Student: The target is a STAS/SEC14 domain-containing protein from Cytophagales: MAAVPPPVYQIYYDAAQGYVRMDWNGYATSAQFREGTEYMLKLLVEHGAHKVLADIKTMTLIGQEDQNYVKFNFLPRAIERGFRAIALVRPSNYFNALAVEAISYRVQQTSVQIRLFDSLEEAQTWLQQVSC

The starting minibinder is: SSEEDEELERELLRRISRAKRILARYARRFGGRIRKLARSAIELFDQVYEEYLQWLRSGYSKSAAVEIAFEDLEKTEQNLEFVERLVAAAEAQ

Predicted complex (target, then binder):
């Protein structure tokens, strides 16, 4: 019998709030990271949603190849399919927070509205106000 | 587990321990952003080993767990390389 590892992510559509919610924890393998990222897009399309709330407070930094996947493969496809805004709850590790800010700067060069927050409540408030 | 898996586990621990020693030295010798980054990177190296142990507790073979842990270690070593560049720049002044 194979044991089930702890979940690296939970991703679902929050009907009450009108956005896709992503929670990431710890190290994700490249396969897990891409699987979850593509599932988020699937949910956006299925529900006609445009906004994502991502809690990455306890997520570790993804590798450079996965960052390039997001920037050059995923993001253009997601924008075409209606992805418009993402609020991120900032990583608690200082090194990871700086890395996410650098990635966020690159995303800001696209049409996607992106902001980082210290708390879930602040992130939710902003995301509710964003015009898509 | 095989002797090969045990050697890989020892190598994982050696690389983690070496990285942490280097970073701890930087945190003692430098202040400011270098110190803060070095301390944060140490935490990430600790997480590599902690998650390796979690995989084992979850029933993964040592072979599978160690392979995952080396992937995580290689990503985390990029953080050490970044701090090393900052230190080199600081020492050149």
């Amino acid at each position: 019998m194979a044991a089930v590892p702890p979940p690296v992510y939970q991703i679902y559509y929050d009907a009450a709030q009108g956005y896709v919610r992503m929670d990431w924890n710890g190290y994700a393998t490249s396969a897990q990271f891409r699987e979850g990222t593509e599932y988020m897009l699937k949910l956006l399309v299925e529900h006609g949603a445009h906004k994502v709330l991502a809690d990455i407070k306890t997520m570790t930094l993804i590798g450079q190849e996965d960052q390039n996947y997001v920037k050059f493969n995923f993001l253009p496809r997601a924008i075409e399919r209606g992805f418009r805004a993402i609020a991120l709850v900032r990583p608690s590790n200082y090194f990871n927070a700086l890395a996410v800010e650098a990635i966020s700067y690159r995303v800001q060069q696209t049409s996607v509205q992106i902001r980082l927050f210290d708390s879930l409540e602040e992130a939710q408030t902003w995301l509710q106000q964003v015009s898509c | 587990s095989s002797e090969e898996d045990e050697e890989l586990e020892r190598e994982l621990l050696r690389r983690i321990s070496r990285a942490k020693r280097i970073l701890a030295r930087y945190a003692r010798r430098f202040g400011g952003r270098i110190r803060k980054l070095a301390r944060s990177a140490i935490e990430l190296f600790d997480q590599v080993y902690e998650e390796y142990l979690q995989w084992l507790r979850s029933g993964y073979s040592k072979s599978a767990a160690v392979e995952i842990a080396f992937e995580d270690l290689e990503k985390t070593e990029q953080n050490l390389e970044f701090v090393e560049r900052l230190v080199a720049a600081a020492e050149a002044q």

Tutor: All structures and binding effects here are computed predictions, not measurements.

Student: What do E43M and L44I do in the first round?

Tutor: Binder Glu43 hydrogen-bonds to target Asn93, while Leu44 touches target Thr60 and Asn93 and makes a backbone hydrogen bond to Tyr27. The modelled interface deteriorates, with no reliable pose. Methionine's inability to replace the glutamate's bond may contribute.

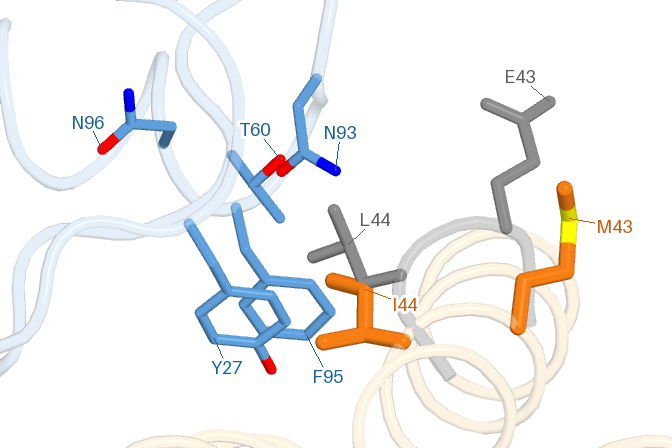
E43M and L44I near target Tyr27, Thr60 and Asn93, with old side chains gray, new ones orange and target residues blue. Throughout, dashed lines are the polar contacts of just the one model drawn; some don't hold up in repeat predictions, and the text doesn't count them.

Student: What about S40A and D72N?

Tutor: Ser40's backbone bonds to target Asn93, and Asp72 rests against target Tyr27. The calculation strongly favors the pair, which enters the working design. Both contacts persist, and binder Ile68 and Lys75 now engage Tyr27, while Leu44 and Val48 release it and Glu71 loses its bond to target Ser30. Alanine may steady helix 2, and neutral asparagine may suit the aromatic ring better.

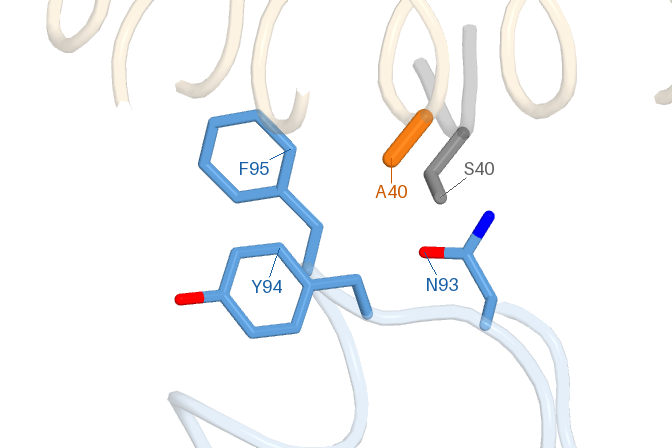
S40A beside target Asn93, Tyr94 and Phe95.

Student: And E71L with K75Q?

Tutor: Both original residues, on helix 3, touch and hydrogen-bond to target Tyr27. Lys75 also bonds to target Ser30 and forms a salt bridge with Asp66. The changes are predicted to be very harmful, leaving no dependable pose, probably because they dismantle this polar network.

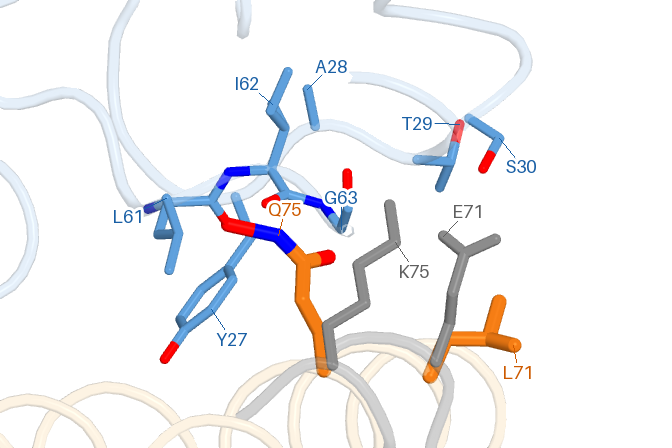
E71L and K75Q around target Tyr27 and Ser30.

Student: How do E51R and Q78F fare?

Tutor: Glu51 lies against target Gly26 and Tyr27, bonding to the latter's backbone; Gln78 only grazes target Gln64. The pair is disfavored. Arg51 merely brushes that loop, Phe78 finds no lasting partner, and binder Lys75 loses its bond to target Ser30. Arginine presumably cannot replace glutamate as a hydrogen-bond acceptor.

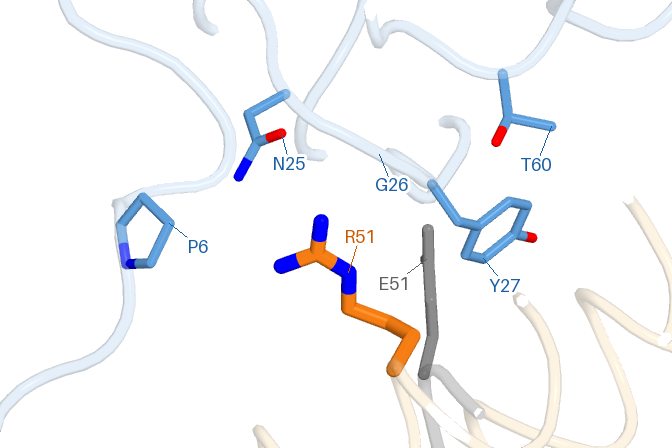
E51R near target Asn25, Gly26 and Tyr27.

Student: What happens with L37H and E71K?

Tutor: Leu37 sits against target Tyr94 and Phe95, and Glu71 bonds to target Tyr27. The modelled interface deteriorates sharply, and the binder's placement becomes uncertain. Either added polarity at the aromatic patch or the charge reversal could be responsible.

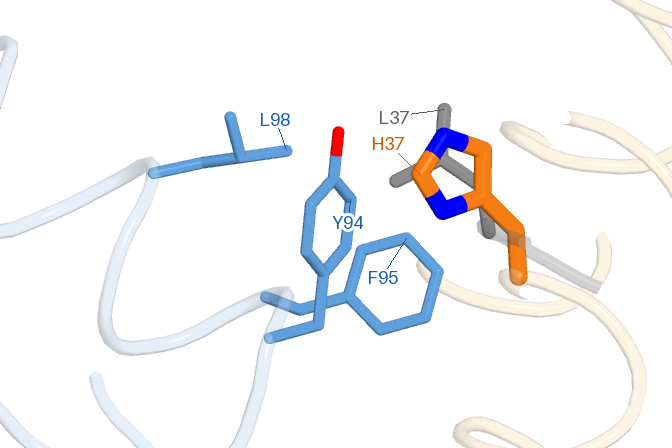
L37H facing target Tyr94, Phe95 and Leu98.

Student: Suppose the changes are L37V and N72V?

Tutor: Leu37 meets those same two rings, and Asn72 meets target Tyr27. This round is predicted to be harmful. Both valines keep those contacts, though binder Glu51 stops packing against Tyr27. Valine's short reach and weaker helix preference may matter.

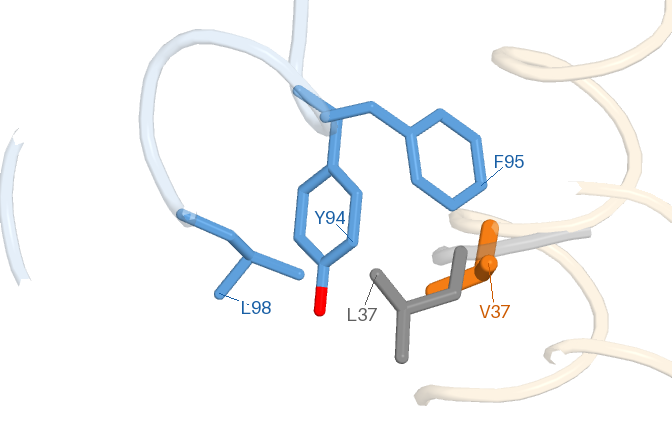
L37V beside target Tyr94, Phe95 and Leu98.

Student: What about A40V and V83P?

Tutor: Ala40's backbone bonds to target Asn93, and Val83 touches target Phe95. The calculation strongly disfavors them. Val40 now meets Phe95, but Pro83 has no stable contact. Despite gains elsewhere, binder Lys36, Glu43 and Asn79 lose target Tyr94, Asn93 and Phe95, respectively. Crowding at 40 or a proline-distorted helix may shift the binder.

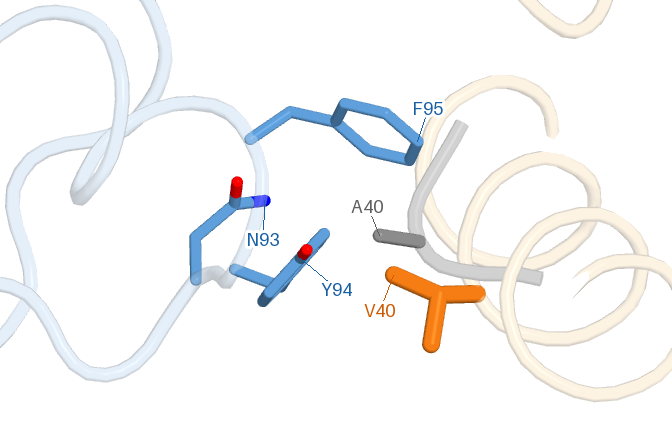
A40V near target Asn93, Tyr94 and Phe95.

Student: And A41P with L44K?

Tutor: Ala41 contacts target Phe95, and Leu44 contacts target Asn93. The pair is predicted to be very harmful, and no convincing pose emerges. Proline likely disrupts helix 2, while lysine puts charge where a nonpolar side chain fits.

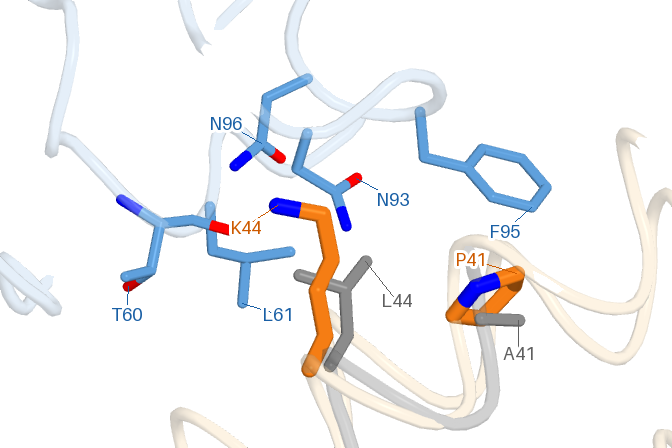
A41P and L44K, overlaid on the earlier design's pose, near target Thr60, Asn93 and Phe95.

Student: What do A40S and E71V give?

Tutor: Ala40 bonds to target Asn93, and Glu71 to target Tyr27. The modelled interface deteriorates greatly, without a trustworthy pose. Serine permits a pose in the starting design, so losing the glutamate seems the likelier cause, though this is not isolated.

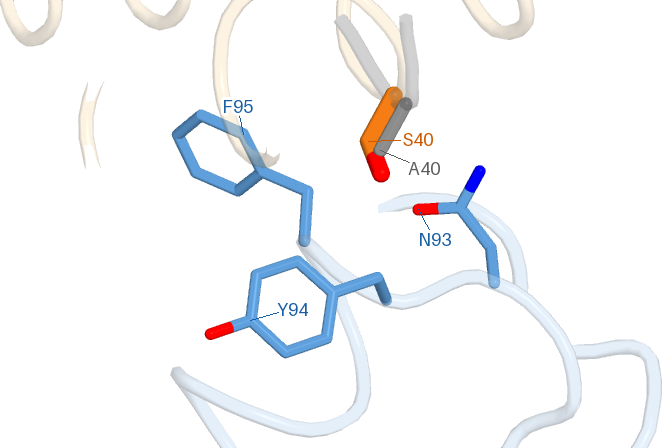
A40S alongside target Asn93, Tyr94 and Phe95.

Student: How about A40L and E51D?

Tutor: Ala40 adjoins target Asn93, while Glu51 reaches the backbone of target Tyr27. These changes are heavily disfavored, and the binder cannot be placed confidently. Leucine may be too bulky, and aspartate too short.

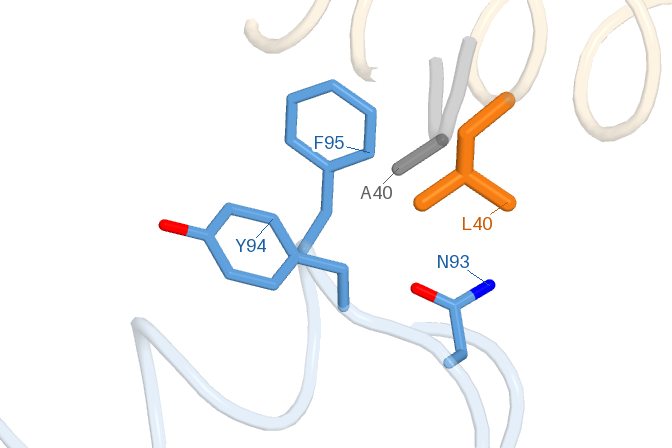
A40L next to target Asn93, Tyr94 and Phe95.

Student: What follows from V66L and N72F?

Tutor: Binder Val66 has no consistent target contact, and Asn72 touches target Tyr27. The modelled interface improves greatly, and both changes join the working design. Leu66 still lacks a partner, but Phe72 spans target Tyr27, Thr60 and Leu61. Binder Leu44 also regains Thr60, and Glu71 bonds to the backbone of target Ser30. The broad ring probably drives the gain by covering more surface.

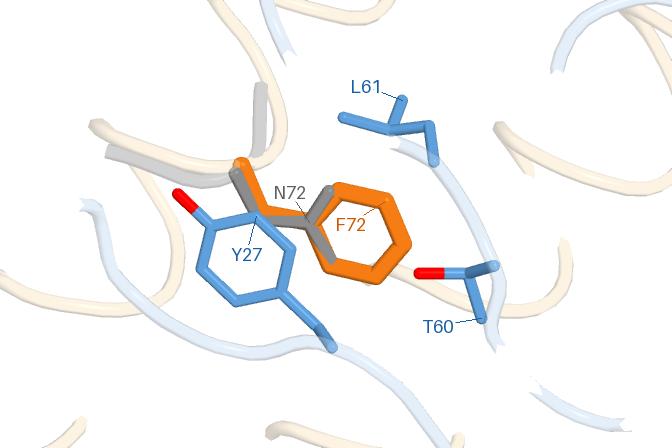
N72F among target Tyr27, Thr60 and Leu61.

Student: And R33K with F82L?

Tutor: Arg33 skims target Tyr94 and Leu98, and Phe82 leans on target Phe95. The pair is predicted to be harmless, with no clear gain, so it is not carried forward. Lys33 stays peripheral, Leu82 still meets Phe95, and binder Leu37 picks up Leu98. Position 82 apparently needs no ring.

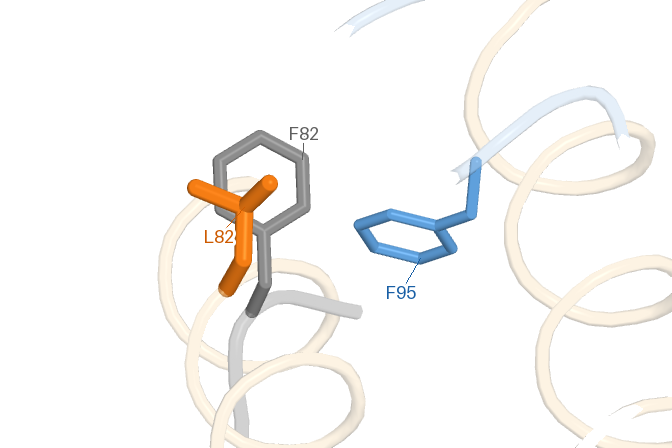
F82L beside target Phe95.

Student: What about E51R and E71Y?

Tutor: Both glutamates bond to target Tyr27, and Glu71 also engages target Thr29 and Ser30. The calculation strongly disfavors this round. Arg51 makes only glancing contact, Tyr71 touches Tyr27 without the hydrogen bonds, and binder Ser58 and Ile68 lose their packing. This loop seems to prefer carboxylate acceptors.

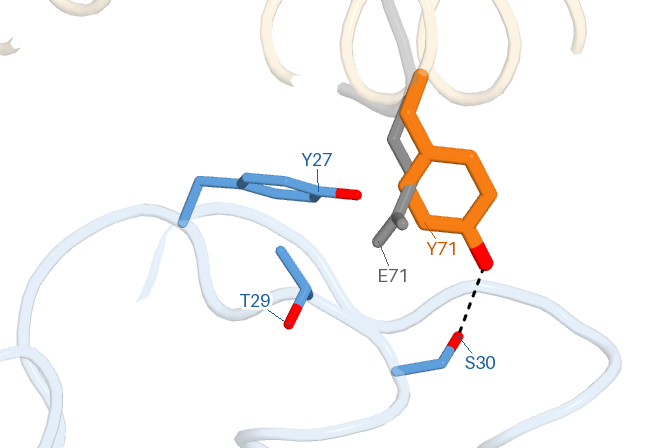
E71Y near target Tyr27, Thr29 and Ser30.

Student: How do A41F and K75E turn out?

Tutor: Ala41 touches target Phe95, while Lys75 engages target Tyr27, Ser30, Leu61 and Asp66. The modelled interface deteriorates. Phe41 retains Phe95, and Glu75 retains Tyr27 and Leu61 but brings negative charge near Asp66. Binder Glu71 also loses its hydrogen bonds. Repulsion is a plausible cause.

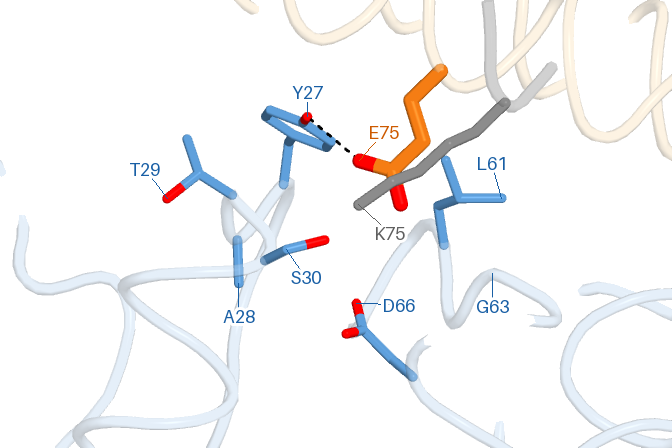
K75E with target Tyr27, Ser30, Leu61 and Asp66.

Student: And R33K with A40Q?

Tutor: Arg33 hardly reaches the target, while Ala40 bonds to target Asn93 and touches Tyr94. The pair is predicted to be very harmful. Gln40 bonds to Tyr94's backbone and contacts target Phe95, but binder Glu43, Leu44 and Phe82 lose target Asn93, Thr60 and Phe95, respectively. Since R33K is tolerated alongside F82L, glutamine's bulk is the likely problem.

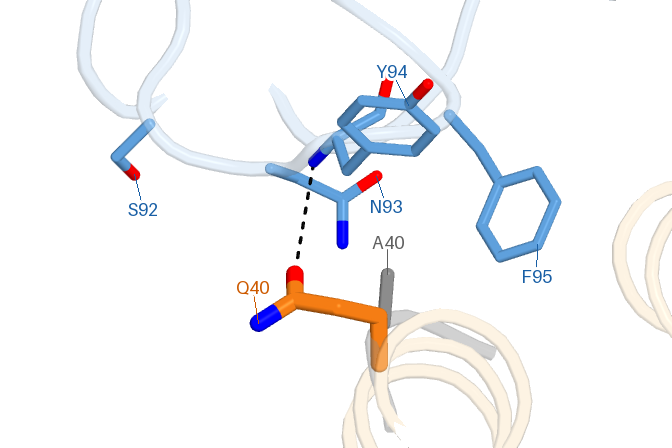
A40Q beside target Asn93, Tyr94 and Phe95.

Student: What do K36F and F72L do?

Tutor: Lys36 lies against target Tyr94, and Phe72 covers target Tyr27, Thr60 and Leu61. The modelled interface deteriorates markedly. Phe36 keeps Tyr94, but Leu72 misses Thr60. Although new contacts form elsewhere, binder Leu44 also loses Thr60, and Ala40 and Glu43 lose their bonds to target Asn93. Leucine may underfill the site, or Phe36 may displace helix 2.

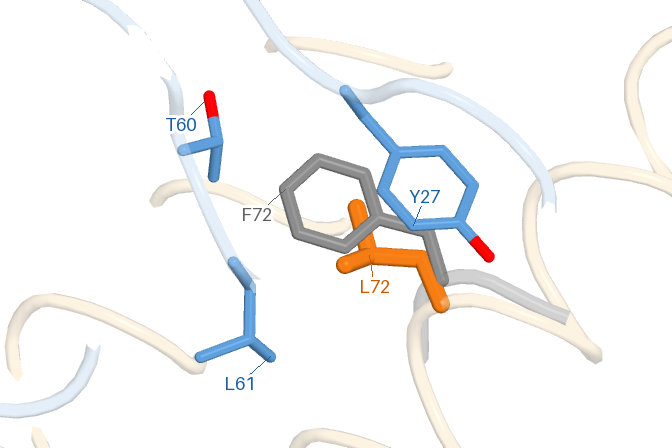
F72L near target Tyr27, Thr60 and Leu61.

Student: Which design is best overall?

Tutor: The one carrying S40A, V66L and D72F, the last by way of asparagine. Its predicted interface is confident and far better than the starting one: SSEEDEELERELLRRISRAKRILARYARRFGGRIRKLARAAIELFDQVYEEYLQWLRSGYSKSAALEIAFEFLEKTEQNLEFVERLVAAAEAQ

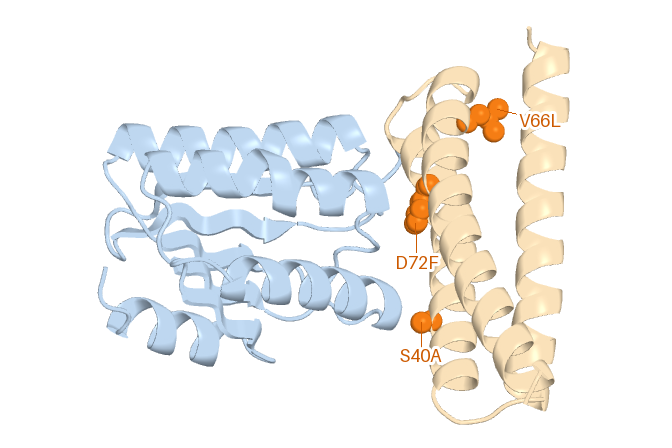
The final complex, with the target pale blue, the binder pale orange and side chains differing from the start as orange spheres.

Student: What does this target want from a binder?

Tutor: Because the changes come in pairs, individual preferences are inferences. Around target Tyr27, the predictions favor an aromatic ring at binder position 72 that also reaches target Thr60 and Leu61, hydrogen-bonding glutamates at 51 and 71, and lysine at 75 opposite target Asp66.

Around target Asn93, Tyr94 and Phe95, they favor a small alanine at binder position 40, a hydrogen bond from Glu43, and nonpolar packing from Leu37, Ala41, Leu44, Val83 and either phenylalanine or leucine at 82. They disfavor bulk at 40, charge reversal at 51, 71 or 75, and proline in the contacting helices.